# Tuning a minibinder against a Leuconostoc ImmA/IrrE family metallo-endopeptidase

The starting design was an 80-residue, four-helix minibinder set against the strands and nearby loops of an ImmA/IrrE family metallo-endopeptidase from Leuconostoc.

Target: MSQNLYETNEKAIQEISEILNDKIAEFKITVISVPSDTSNADMSNINKRVIIFNPNFETSFSVPFRIAHEMSHILYGKSSETYTFSPLSKKDEEIEANLNGIRILADIFFADYYSRVQRWEYRYRFIELFDLQPITHLVEKCL

Starting binder: MIIFFSDLIFKIMSKNGSDRITIEDLLELLNELLGDSDDDDEKDALKYVFKKYGDSSDDDEYSEEEVTKFFVKFILIILK

A model of the two together, with the target as the first chain:
């Protein structure tokens, strides 16, 4: 099935999306696709374990990454009862969600086939596949 | 699992045999999607949003477009 790393970007995204969907089910997360205004970003709720995906949201990020980012809030974020004391913790939570979202996708894309050196060598192919150019510096921290 | 909101609305309309959706239909939908809410405040908030922002008719029936807008507003206000 996965004969040459991935025959095309389209096939790669399809396979990765299927694996990601399996992980969503495994973690008991519900994704609801609700079309809304182009300015309304995707959302998640930790307690309800729900991702609200807006197919009309204008963003450069790929759908798998948008899902992985919201999954990260549910899996690794703190509930509304957090100990956060400042506005900076909200920005830090988004950075952590990006980092963990990258880790989720990297674990799927590279699996057990690639050493850390190889993951670094292929980092720009990974960035291109998931449209991660705006956060290249975060990918470089994870790989 | 990925759920498309438009598919859920289509199922309701097919069951009703019309393009109209009641507040009761929407409450059942939310119960399925978000789990049984033990918080009556969430149910009351949904009813409030529908009454406040709907083109109220005496029948409390809504179009797919109205329900989608209300659902998005509910998510943005209540679940954030």
């Amino acid at each position: 099935m996965s004969q040459n790393l991935y025959e095309t970007n389209e096939k790669a995204i399809q396979e990765i999306s299927e694996i990601l969907n399996d992980k969503i089910a495994e973690f008991k997360i519900t994704v609801i696709s609700v079309p809304s205004d182009t300015s309304n970003a995707d959302m998640s709720n930790i307690n309800k374990r729900v991702i609200i995906f807006n197919p009309n949201f204008e963003t450069s990020f790929s759908v798998p990454f948008r899902i992985a980012h919201e999954m990260s809030h549910i899996l690794y974020g703190k509930s509304s009862e957090t100990y956060t004391f400042s506005p900076l913790s909200k920005k830090d939570e988004e950075i952590e969600a990006n980092l963990n979202g990258i880790r989720i996708l990297a674990d799927i894309f590279f699996a057990d086939y690639y050493s850390r050196v190889q993951r670094w060598e292929y980092r720009y192919r990974f960035i291109e596949l998931f449209d991660l150019q705006p956060i290249t510096h975060l990918v470089e921290k994870c790989l | 699992m990925i759920i498309f909101f438009s598919d859920l609305i289509f199922k309701i309309m097919s069951k009703n045999g019309s393009d109209r959706i009641t507040i009761e239909d929407l409450l059942e939908l939310l119960n399925e999607l978000l789990g049984d809410s033990d918080d009556d405040d969430e149910k009351d908030a949904l009813k409030y949003v529908f009454k406040k922002y709907g083109d109220s008719s005496d029948d409390d029936e809504y179009s797919e477009e109205e329900v989608t807008k209300f659902f998005v507003k509910f998510i943005l206000i209540i679940l954030k």

Binder Met1, Ile3 and Phe5 hydrogen-bonded, backbone to backbone, with the target strand carrying Val31 and Ser33. Binder helix 2 rested on target Ile32, Lys48 and Val50, while Glu42 in helix 3 formed a salt bridge with that lysine. Helix 4 lay across target Val34, Ser36, Met43 and Ile52 and reached Asn45.

All structures and binding effects here were model predictions, and experiments might show otherwise. Each design was built on, and compared with, the best one so far, called the reference.

## The N-terminal segment and the surrounding helices

The p.Phe4Tyr/p.Ser37Asn pair was expected to leave binding as it was. Both sat in binder loops: tyrosine lay against target Ser33 as phenylalanine had, and residue 37 still only grazed target Lys48. Binder Met1 lost its hydrogen bond and Leu33 its packing, without evident cost.

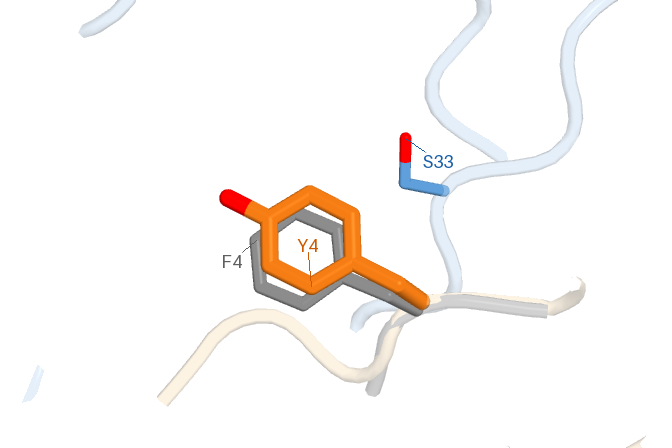
Binder p.Phe4Tyr beside target Ser33, with the old side chain gray, the new one orange and the target blue. Each close-up shows one of several predicted models, with close polar atoms joined by dashes; the discussion ignores those that don't recur across predictions.

The p.Phe71Tyr variant probably bound the target worse, according to the model. Phe71 in helix 4 had rested on target Val34, whereas tyrosine found no lasting contact. Its added hydroxyl may have been hard to accommodate beside a nonpolar valine.

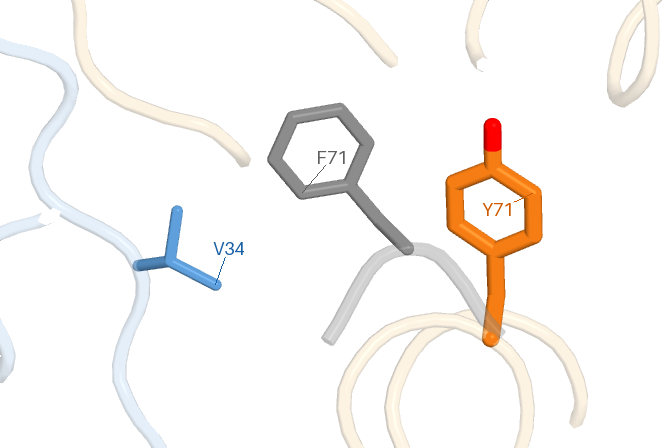
Binder p.Phe71Tyr with target Val34.

In the model, p.Phe4Leu/p.Leu34Ile rendered the binder no more or less sticky. Leu4 only brushed target Ser33, suggesting that the ring was dispensable, while Ile34 in helix 2 kept leucine's packing against target Lys48 and Val50.

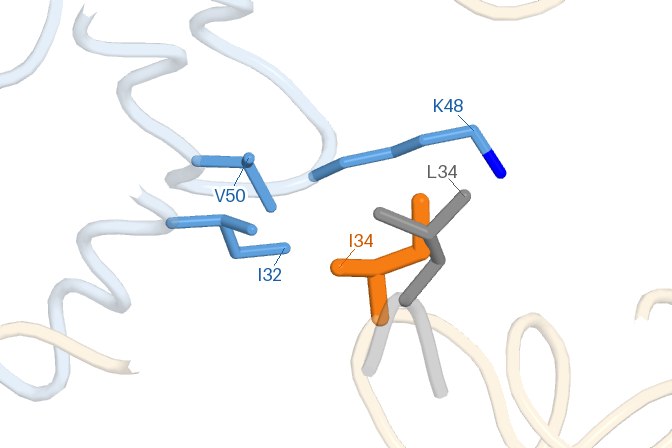
Binder p.Leu34Ile with target Ile32, Lys48 and Val50.

For p.Ile75Leu, the computed verdict was an equivalent binder. This helix 4 residue kept hold of target Ile52 but left Met43, and binder Phe71 and Val72 came off target Val34. Moving the side chain's branch apparently rearranged the packing at little cost.

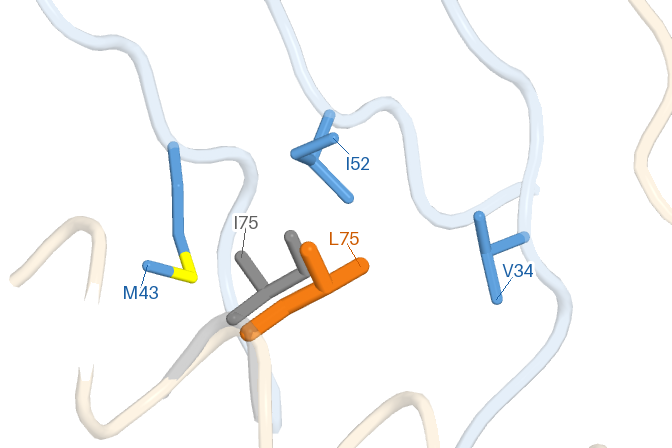
Binder p.Ile75Leu with target Val34, Met43 and Ile52.

It seemed that p.Lys43Leu left predicted affinity where it was. Neither side chain at this helix 3 position engaged the target steadily, which may explain why the charge mattered little.

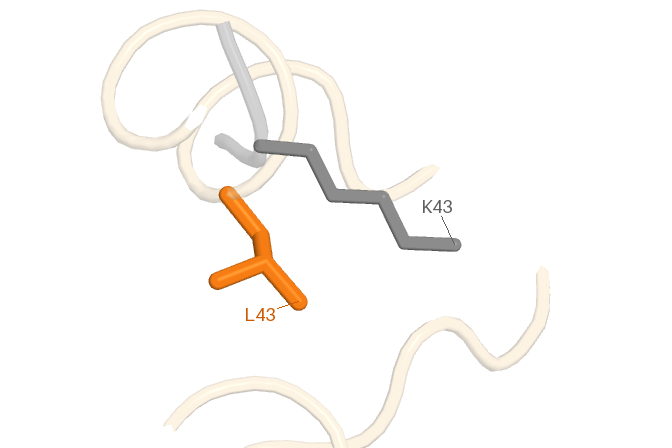
Binder p.Lys43Leu, with the old binder overlaid on the new pose and no target residue near enough to draw.

The p.Ile3Tyr/p.Phe5Leu pair was modelled as neutral for binding. Tyr3, in the N-terminal loop, still leaned on target Thr30, and Leu5 in helix 1 kept target Val34 but gave up Ile32. Both retained their backbone hydrogen bonds, which need no particular side chain and plausibly explained the tolerance.

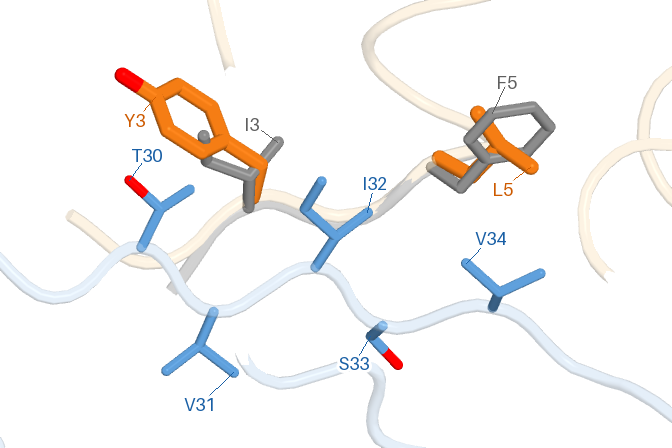
Binder p.Ile3Tyr/p.Phe5Leu along target Thr30 through Val34.

The p.Ile2Val edit was expected to leave binding unchanged. Although one carbon smaller, valine still reached target Val31 from the N-terminal loop. The starting design remained the reference.

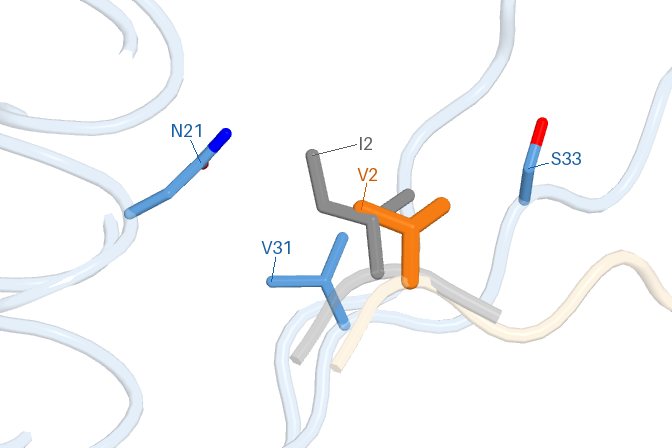
Binder p.Ile2Val with target Asn21, Val31 and Ser33.

## The surface around target Val50

The p.Leu79Phe variant probably bound far better, going by the prediction. Leu79 in helix 4 had offered only a backbone hydrogen bond to target Asn45. Phenylalanine instead spread across target Met43, Ser44, Asn45, Val50 and Ile52. Its broad ring likely buried a largely hydrophobic patch that leucine had left open, outweighing binder Val72's lost contact with target Val34. This design became the reference.

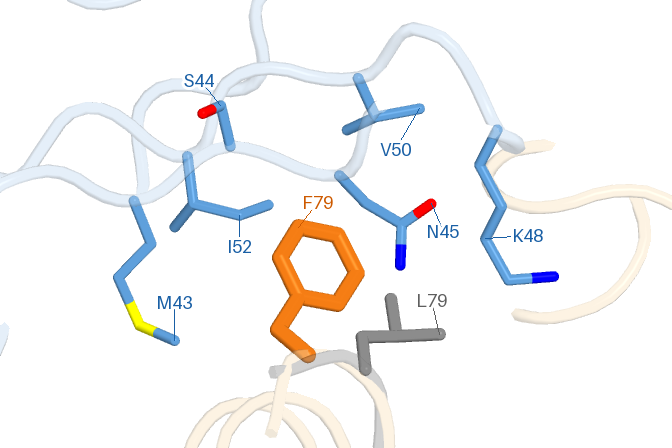
Binder p.Leu79Phe with target Met43, Ser44, Asn45, Lys48, Val50 and Ile52.

As modelled, p.Met1Ser/p.Leu34Trp rendered the binder stickier toward the target. In the reference, Leu34 had touched only target Val50; tryptophan also covered Lys48, whose long aliphatic stem can lie well against a ring. Ser1 gave up backbone hydrogen bonds to target Ile29 and Val31.

Elsewhere, binder Thr68 gained target Pro35, Phe79 gained target Lys48, and Ile3 left target Thr30. Tighter packing around the lysine may have helped, but this design could not separate the edits. Both were carried into the new reference.

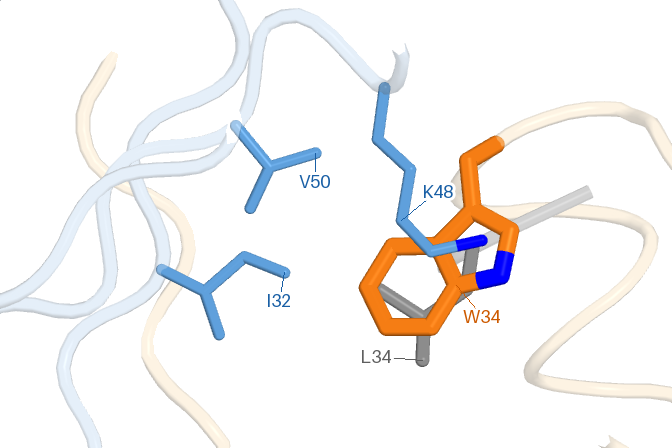
Binder p.Leu34Trp with target Ile32, Lys48 and Val50.

## The target's Val31 strand and the loop beyond

For p.Ile2Val on this new background, the predicted verdict was an equivalent binder. Either branched side chain lay against target Val31, so isoleucine's extra carbon again appeared unnecessary.

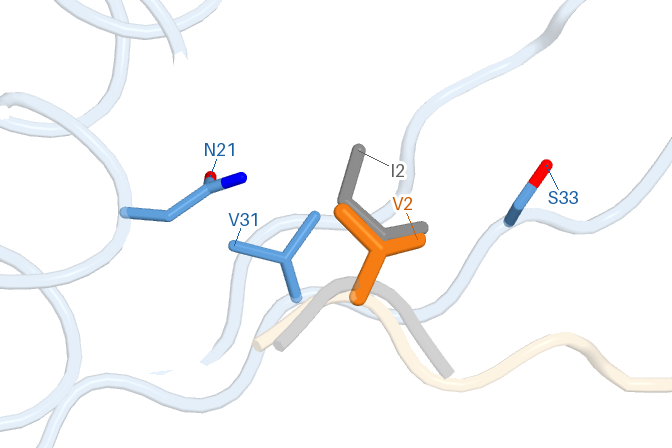
Binder p.Ile2Val near target Asn21, Val31 and Ser33.

The p.Leu76Phe edit seemed to leave computed affinity where it was. The ring, on helix 4, kept target Met43 and added Asn40. Touching a polar loop residue perhaps buried too little hydrophobic surface to matter.

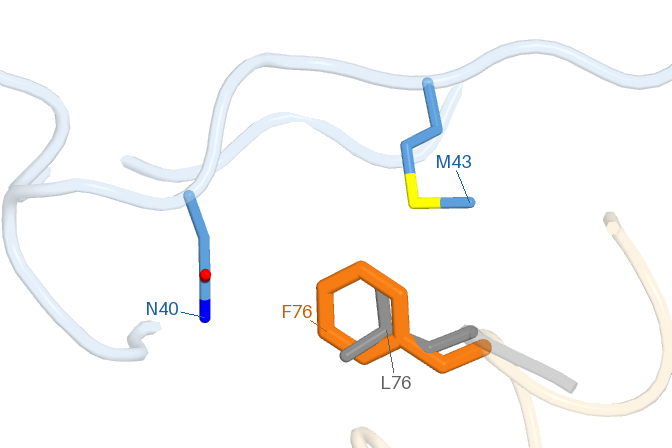
Binder p.Leu76Phe with target Asn40 and Met43.

The p.Ile2Leu/p.Phe71Lys pair was predicted to be highly unfavorable for binding. The old residues had rested on target Val31 and Val34, respectively, but the variant could not be placed reliably, so its contacts were unknown. A charge beside nonpolar Val34 seemed the likelier cause, in keeping with the tyrosine result, although neither edit was tried alone.

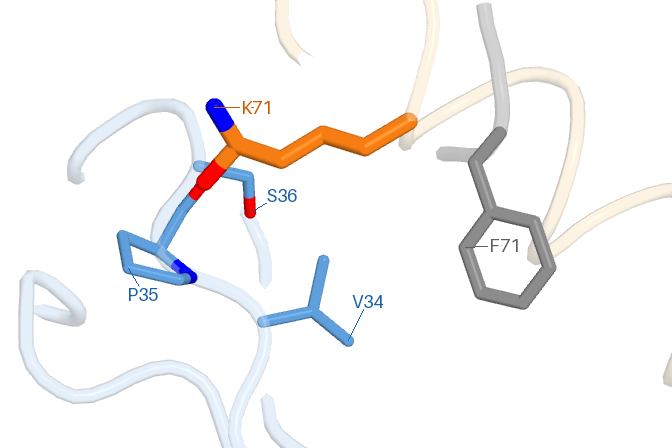
Binder p.Phe71Lys with target Val34, Pro35 and Ser36.

The p.Thr68Met edit was expected to leave binding as it stood. Methionine in helix 4 met target Pro35 just as threonine had, and its longer, greasier side chain found no further partner.

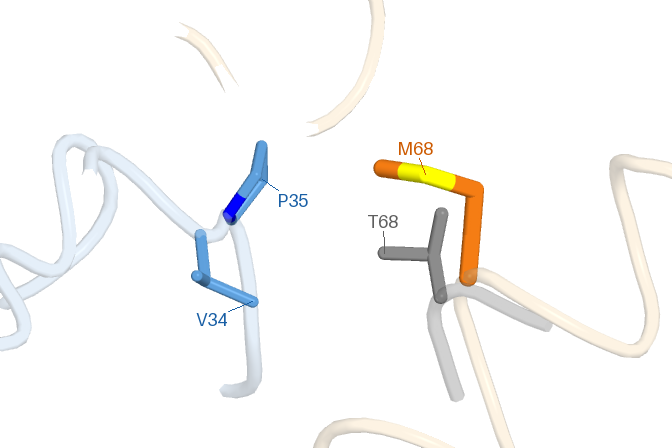
Binder p.Thr68Met with target Val34 and Pro35.

The p.Leu33Asp/p.Glu42Lys variant probably bound far worse, the model suggested. No dependable bound arrangement emerged. Aspartate put a charge where leucine had covered target Ile32, and lysine put a like charge where glutamate had paired with target Lys48. Either or both could have been responsible.

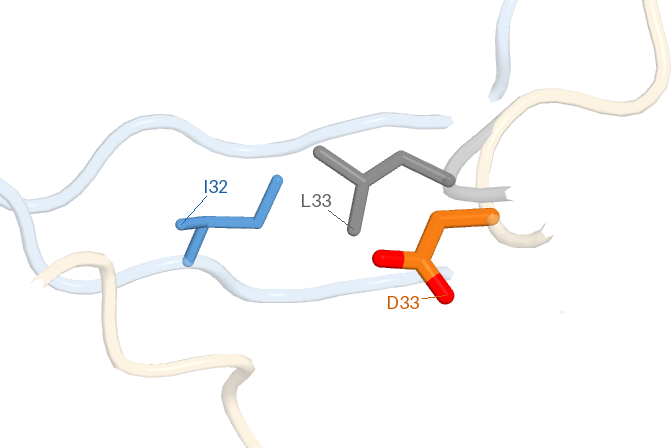
Binder p.Leu33Asp with target Ile32, the variant overlaid on the earlier design's pose.

## Target Met43 and Ile52, and the binder's N terminus

In the prediction, p.Phe79Tyr rendered the binder far less sticky. Of the target patch that phenylalanine had covered, tyrosine kept only Asn45, and binder Ile75 also lost target Ile52. Burying a hydroxyl without a hydrogen-bond partner is costly, which may have driven the ring off the patch.

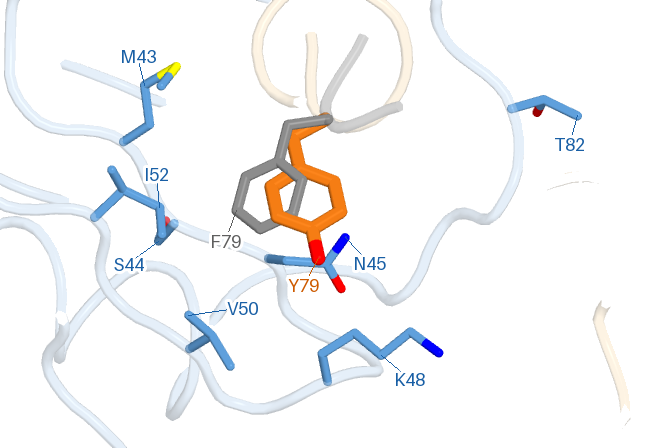
Binder p.Phe79Tyr with target Met43, Ser44, Asn45, Lys48, Val50, Ile52 and Thr82.

The modelled verdict on p.Ile75Val was an equivalent binder. Valine preserved contact with target Met43 and Ile52. Together with the earlier leucine, this suggested that position 75 accepted several aliphatic shapes.

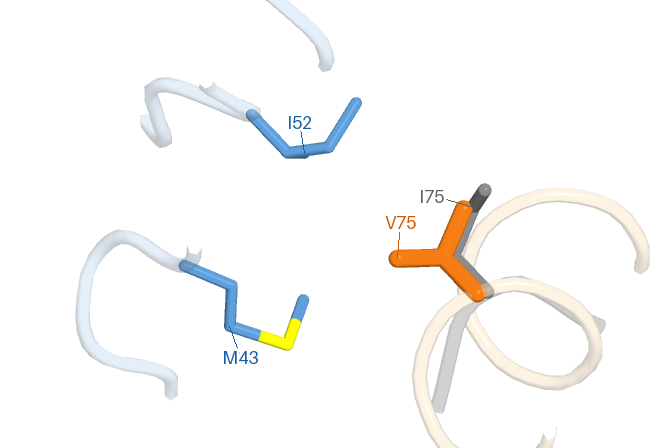
Binder p.Ile75Val with target Met43 and Ile52.

It appeared that p.Ser1Gln/p.Leu76Ile left predicted affinity unchanged. Serine had skimmed target Asn21 and Val31, and glutamine skimmed only the latter. Isoleucine took over leucine's hydrophobic contact with target Met43, so little changed at either site.

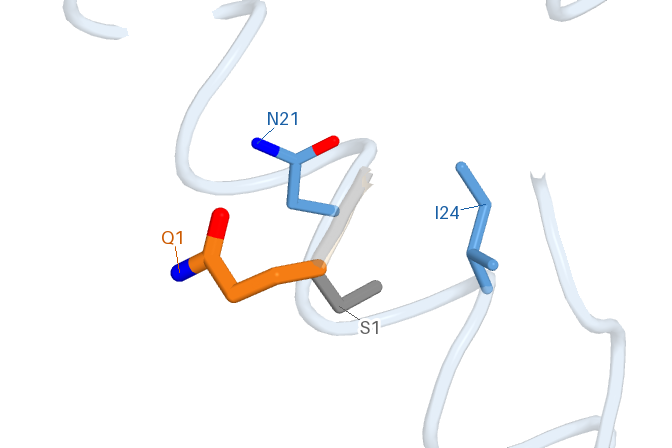
Binder p.Ser1Gln with target Asn21 and Ile24.

## Around target Lys48

The p.Glu42Ala edit was computed to be unfavorable for binding. Short, uncharged alanine lost the salt bridge to target Lys48 and made no stable contact in its place. Binder Phe79 also lost that lysine, and Thr68 left target Pro35, hinting that the bridge helped to organize the surrounding packing.

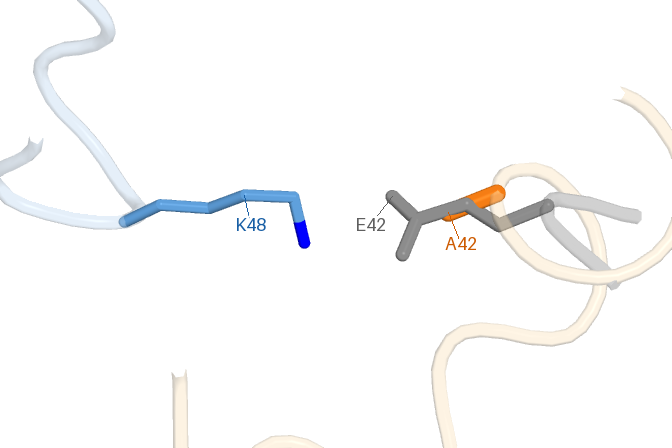
Binder p.Glu42Ala with target Lys48.

The p.Trp34Leu/p.Glu42Gln pair was expected to weaken binding. Leucine kept target Val50 but not Lys48, and glutamine held that lysine through a hydrogen bond instead of a salt bridge. Binder Thr68 and Phe79 lost the same contacts as with alanine. Losing the ring, the charge or both could have explained the decline.

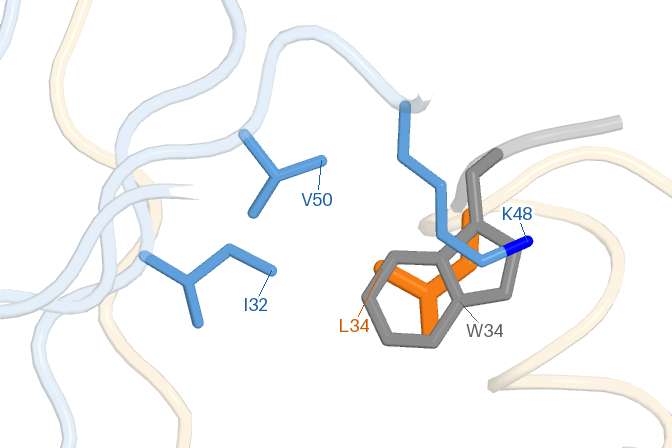
Binder p.Trp34Leu with target Ile32, Lys48 and Val50.

## The whole interface

The best design carried p.Met1Ser/p.Leu34Trp/p.Leu79Phe. It had a confidently modelled interface and was predicted to bind far better than the start.

Final binder: SIIFFSDLIFKIMSKNGSDRITIEDLLELLNELWGDSDDDDEKDALKYVFKKYGDSSDDDEYSEEEVTKFFVKFILIIFK

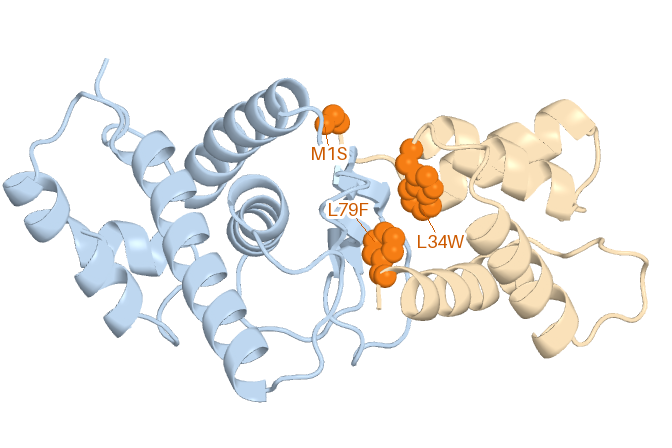
The final complex, with the target pale blue, the binder pale orange and the side chains changed by p.Met1Ser/p.Leu34Trp/p.Leu79Phe as orange spheres.

Above all, the predictions favored phenylalanine at binder position 79, on the target patch around Met43, Val50 and Ile52. They also preferred phenylalanine at 71, against target Val34, and glutamate at 42, opposite target Lys48. Tryptophan at 34 and leucine at 33 looked worth keeping, though the evidence for each came only from paired edits.

The binder's N-terminal backbone paired with target Val31 and Ser33 while tolerating the mostly hydrophobic swaps tried at positions 2 to 5. Binder positions 75 and 76 accepted several nonpolar side chains, and 68 took threonine or methionine. The predictions argued against adding a hydroxyl to the ring at 71 or 79, against removing the negative charge at 42 and, less certainly, against placing a charge at 33 or 71.